Design review of a minibinder against a peptidase C51 domain-containing protein

The target was a peptidase C51 domain-containing protein from Acetobacteraceae.

Target sequence: MKKLSVLLLLSLAACGGGREYSRASFNGPLQCAPYARARTGLKLSGTAASWWRQSAGRYAHTHVPRPGEVLVFRATSRVPSGHVSIVRRQVSDRTILVDHANWEPGRIDRNVPITDISPSHDWTLVRVWWAPVHAVGRRAYPTYGFISPRISLADMNDAS

Starting binder sequence: QSAEYRRQQRYYLLRTIAMLGLDEKDDRKTIASGKSSEKEKEEAREEIKQIRAAVKEYREKLKQ

The structures and binding effects described here all came from computation, and none was measured.

Round 1 made the replacements Q8N+R15Y+E40R in the starting design, which served as the first template, and the result was a large predicted setback. On the binder's first helix, Q8 had rested against target N27 and R15 against target P80, while E40 on the second helix had only grazed target R138. The variant could not be placed reliably on the target. Putting an arginine near R138 may have caused repulsion, but the effects of the three replacements could not be separated.

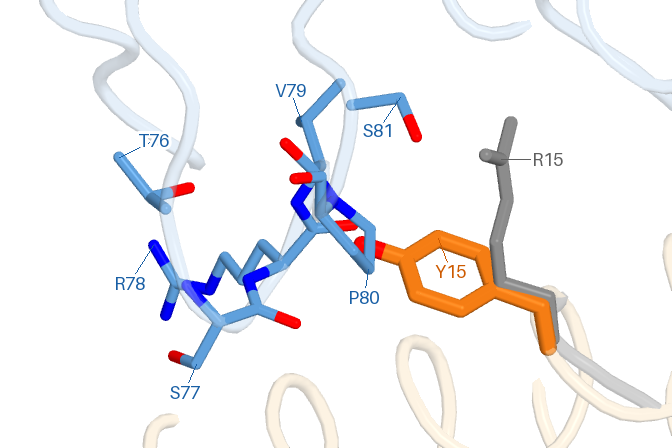
R15Y near target R78, V79 and P80, with the old side chain in gray, the new one in orange and target residues in blue. In every panel, a dashed line is a polar contact in that particular model; the text goes by what most predictions agree on, which may be fewer bonds.

With A44L, in round 2, the binder was predicted to hold the target less firmly. A44 sat on the second helix, just within reach of target R138, and the leucine variant had no dependable binding mode. A bulky nonpolar side chain may have crowded the arginine without offering its charge a partner.

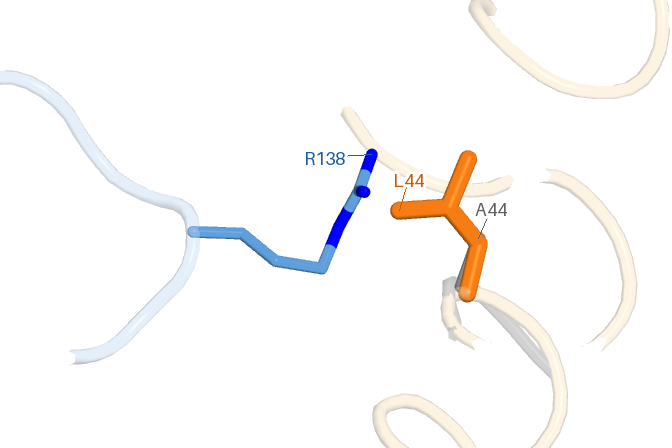
A44L beside target R138.

In round 3, Y11V+Y12F+E47H sharply decreased the predicted affinity. Binder Y11 had lain against target P29. Binder Y12 had hydrogen-bonded to the backbone of target G28, L30 and Q31 while touching P29 and N102, and binder E47 had formed salt bridges with target R138 and R139. The replacements removed an aromatic ring, a hydroxyl and a negative charge at once. Any of these losses might explain why the model of the complex became uncertain.

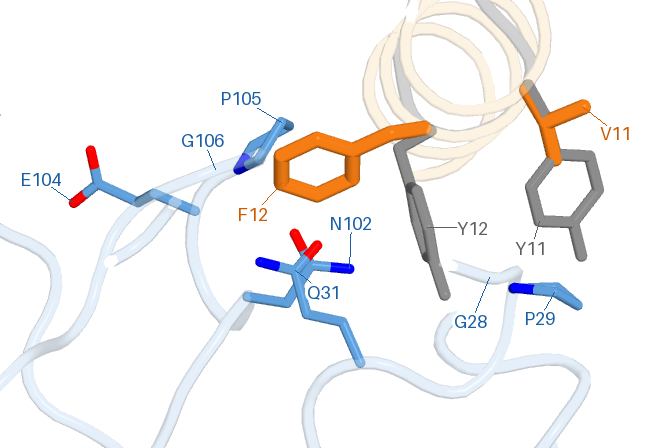
Y11V+Y12F among target G28, P29, Q31, N102 and P105.

Round 4 tested E47D, a predicted setback. The template's glutamate lay along target R138 and paired with both that residue and R139, whereas the aspartate variant gave no trustworthy complex. Aspartate keeps the charge but is one methylene shorter, which suggested that reach mattered at this position on the second helix.

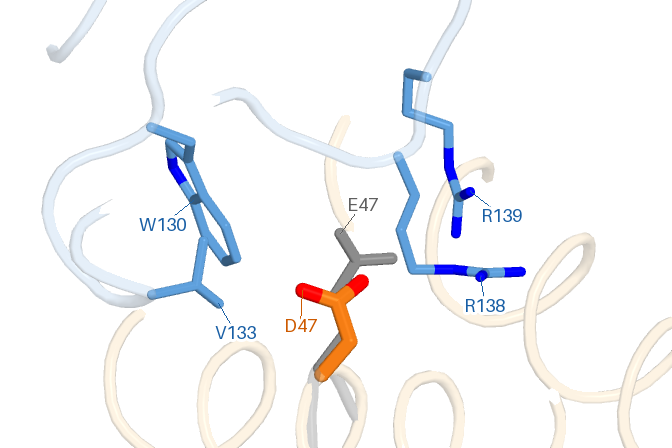
E47D with target W130, V133, R138 and R139.

Round 5 introduced A44E, and the modelled hold on the target weakened. An acid might seem a natural neighbor for target R138, which the alanine had scarcely reached, but no clear binding mode emerged. Since leucine had also done worse, the likelier reading was that this position favored a small side chain.

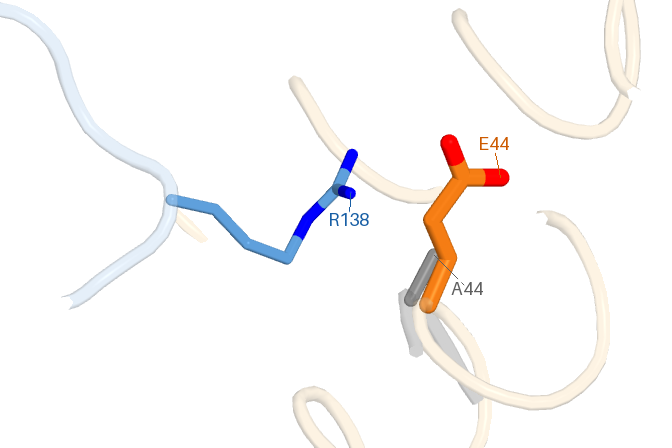
A44E next to target R138.

The D27L replacement of round 6 greatly reduced the computed affinity. From the first helix, D27 had formed salt bridges with target R138 and R139, and with leucine the binder's placement was unresolved. Leucine is similar in shape to aspartate but uncharged, so the loss pointed to the value of the carboxylate against this basic loop.

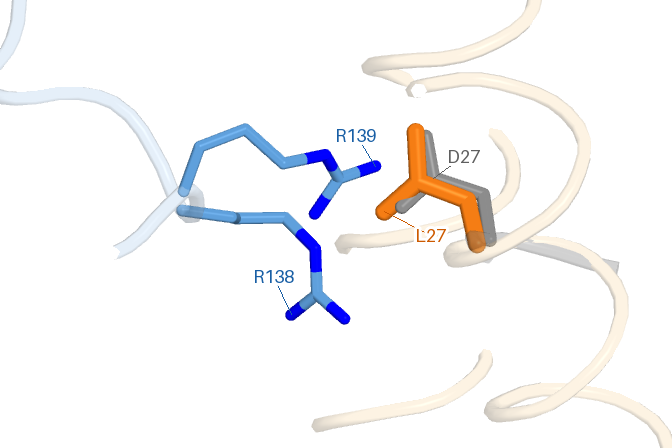
D27L facing target R138 and R139.

Round 7 combined Q9E+R15Q+M19Q on the first helix, for a predicted improvement. Binder position 9 had no lasting target contact before or after. The new glutamines took over their predecessors' contacts, Q15 with target P80 and Q19 with target R78. Elsewhere, binder Y12 gained a hydrogen bond to target Q31, and binder L22 no longer leaned on target R78. A more negative binder may have suited this arginine-rich surface, but the contacts explained little and no single replacement could be credited. All three went into the new template.

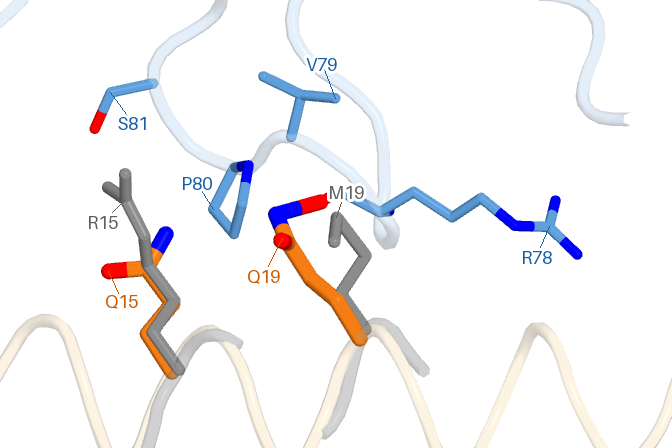
R15Q+M19Q alongside target R78, V79, P80 and S81.

With Q50N, in round 8, the binder was expected to grip the target less tightly. Q50, on the second helix, had lain across target W130, P132 and V133, and the shorter asparagine kept W130 and V133 but lost P132. The binder shifted, bringing its Y12 against target P105, its A54 against target P132 and its Y58 into a hydrogen bond with target E104. Meanwhile, binder Q15 left target P80, and binder T30 lost its hydrogen bond to target R138. The new contacts apparently did not make up for these losses.

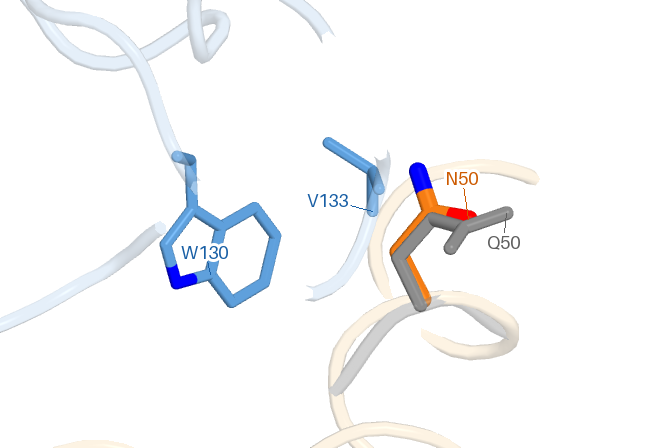
Q50N over target W130 and V133.

In round 9, Y5I lowered the predicted affinity. Y5, near the start of the first helix, had rested on target N27, while isoleucine made no persistent contact. The hydrogen bond from binder Y12 to target Q31 also disappeared, so the long aromatic side chain may have helped steady this end of the helix.

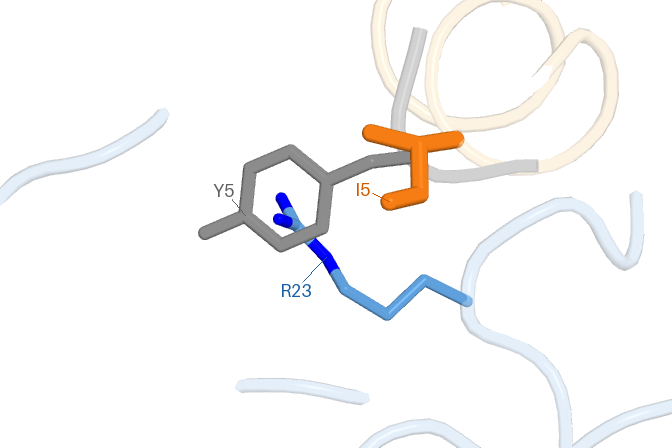
Y5I with target R23.

Round 10 brought E43N and a major predicted setback. In the template, E43 on the second helix formed a salt bridge with target R138. Asparagine is both shorter and neutral, and the variant had no reliable position on the target. Losing the ion pair was a plausible cause, though length and charge had changed together.

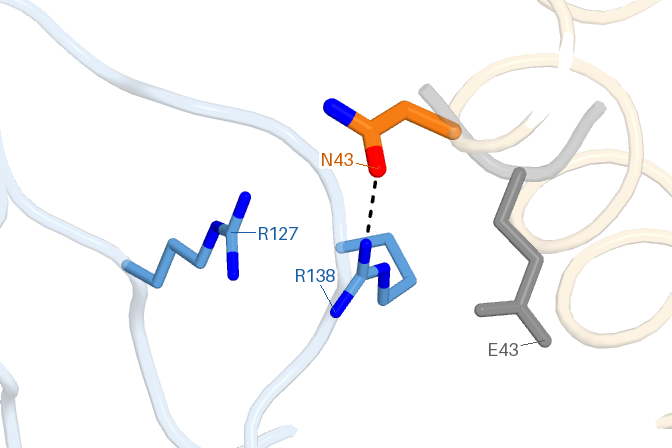
E43N near target R127 and R138.

With Y12H, in round 11, the binder was predicted to hold the target more firmly. The tyrosine had hydrogen-bonded to target Q31 and pressed against Q31 and N102. After a shift in the binder's position, the histidine hydrogen-bonded to target N102 and lay against N102 and P105. Its smaller ring, still flat and able to form hydrogen bonds, seemed to fit this loop better. H12 was carried into the template.

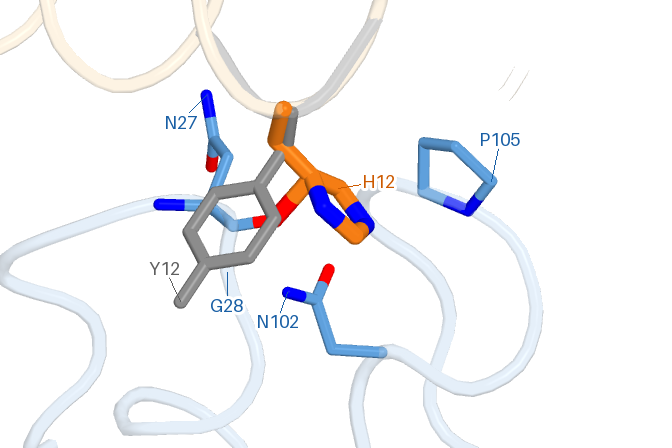
Y12H among target N27, G28, N102 and P105.

In round 12, D23E cut the modelled affinity steeply. On the first helix, D23 had formed salt bridges with target R78 and R139, along with a backbone hydrogen bond to R139. Glutamate retained those bonds and touched target W130, but the binder sat on the target in a different way. The bonds alone did not explain the loss, and the extra methylene may have allowed them only at the expense of the overall fit.

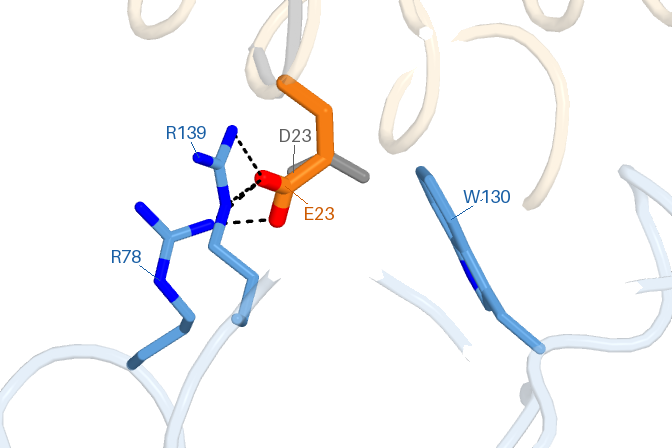
D23E with target R78, W130 and R139.

Round 13 tried L13W, a large step backward in predicted binding. Leucine and tryptophan both contacted target P105 from the first helix, but with tryptophan the binder moved and its T30 lost the hydrogen bond to target R138. Aromatic rings often stack well on proline, yet here the extra bulk seemed to disturb a distant part of the interface.

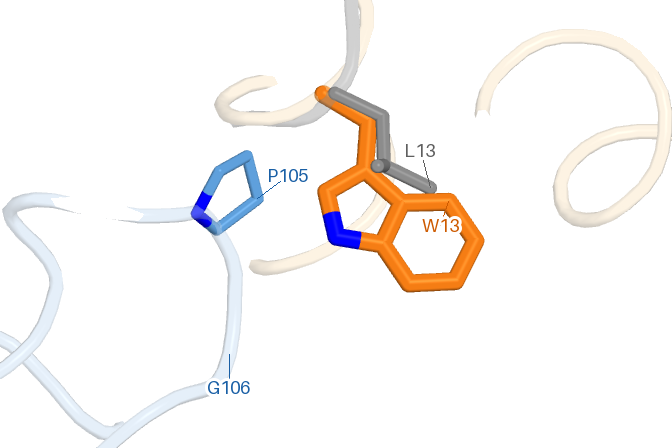
L13W against target P105 and G106.

With Q15R, in round 14, the binder's predicted hold became much firmer. Q15 had been only at the fringe of target P80, whereas arginine lay against target P105 as the binder shifted. Binder E9 gained a salt bridge with target R107, binder H12 met target G106, and binder T16 settled on target W130. In exchange, H12 gave up target N102, including the hydrogen bond, and binder L13 left target P105. This reversed a replacement from round 7. Arginine had touched P80 in the starting design, so its value here probably depended on the replacements accumulated since. The variant became the template.

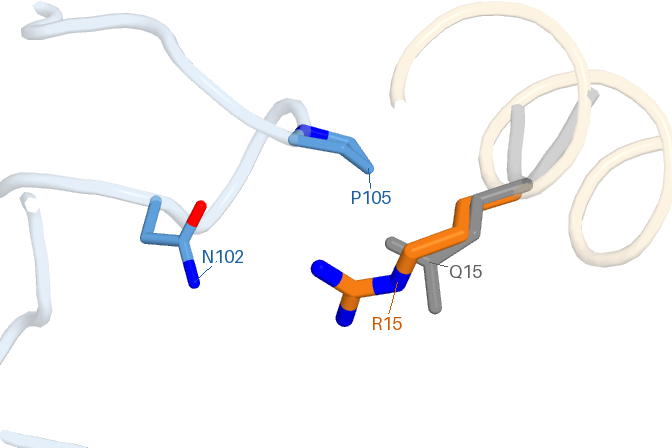
Q15R near target N102 and P105.

In round 15, E43D+A44T+A54E on the second helix strongly decreased the computed affinity. In this template, binder E43 and A44 only brushed target R138, while binder A54 sat against target P132. The variant produced no credible complex. Enlarging either alanine could have caused crowding, and a charge would be a poor match for the proline ring, but no replacement could be singled out.

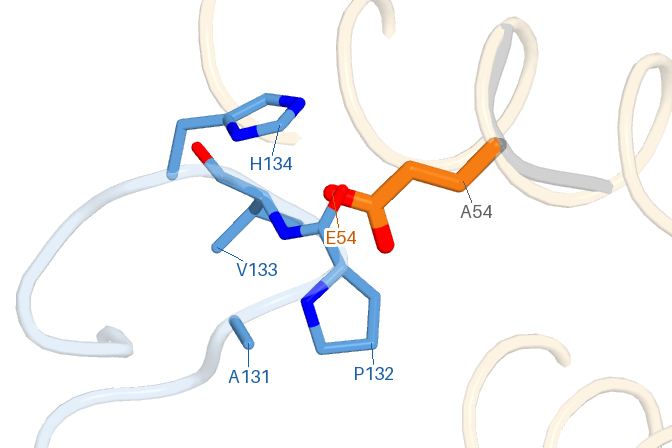
A54E beside target A131, P132, V133 and H134.

Round 16 tested D23I, a severe predicted setback. By then, D23 hydrogen-bonded to target W130 in addition to its salt bridges with target R78 and R139 and its backbone bond to R139. Isoleucine made only a nonpolar contact with W130, and the binder adopted another binding mode. Taken with D23E, this suggested that the site needed both the charge and the short length of aspartate.

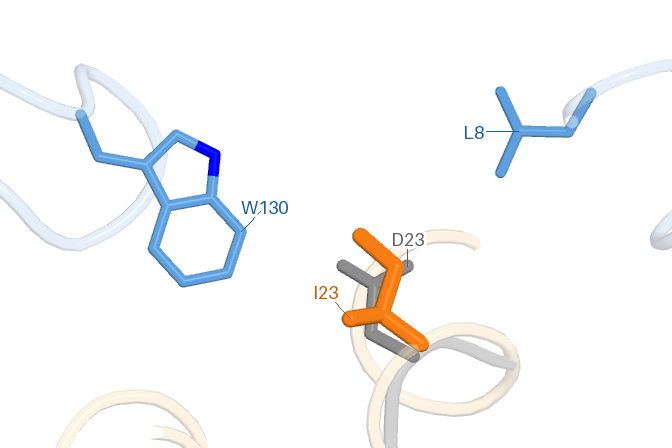
D23I with target L8 and W130.

With E9R+E43D+E47D, in round 17, the binder was predicted to hold the target far more weakly, and it docked differently. Binder R9 found no steady partner where E9 had paired with target R107. Binder D43 formed salt bridges with target R127 and R138. Binder D47 kept the salt bridge to target R139 but lost the glutamate's contact with R138, including a hydrogen bond to its backbone. The charge reversal and the shortening at position 47 were both plausible causes, and the new ion pairs at position 43 evidently did not compensate.

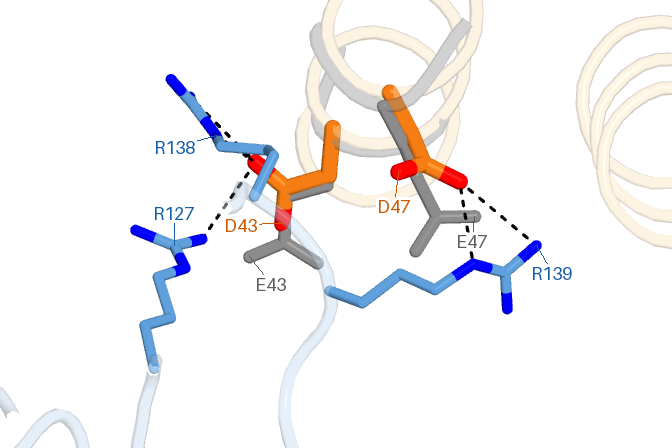
E43D+E47D near target R127, R138 and R139.

The best design overall was the template from round 14, which differed from the start by Q9E+Y12H+M19Q. It was predicted to bind far better than the starting design, and its interface was modelled with confidence.

Final binder sequence: QSAEYRRQERYHLLRTIAQLGLDEKDDRKTIASGKSSEKEKEEAREEIKQIRAAVKEYREKLKQ

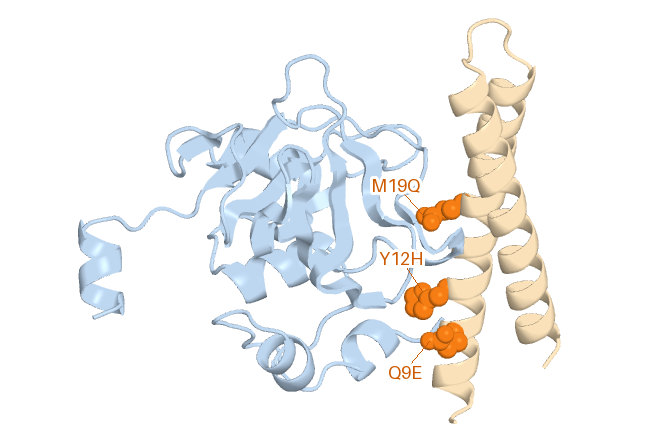
The whole final complex, with the target in pale blue, the binder in pale orange and the side chains that differ from the start as orange spheres.

Above all, the predictions favored acidic side chains of the proper length against target R78, R138 and R139. That meant aspartate at binder positions 23 and 27 and glutamate at 47, supported by D26, which was never varied. They also favored keeping binder E43, although its contact had become marginal. At the target's P105 loop, they preferred histidine at binder position 12 and, in that setting, arginine at 15. Binder E9 paired with target R107, though it was never tested alone.

Target W130, P132 and V133 were covered in the model by uncharged binder residues: T16, Q19, L20, Q50, A54 and Y58. Of these, only Q50 was varied alone, and glutamine did better than asparagine. The predictions argued against neutralizing the acids facing the arginines, lengthening D23, shortening E47, adding bulk at binder positions 13 or 44, or exchanging Y5 for isoleucine. Even a replacement that kept its local contacts could be disfavored when the rest of the binder moved.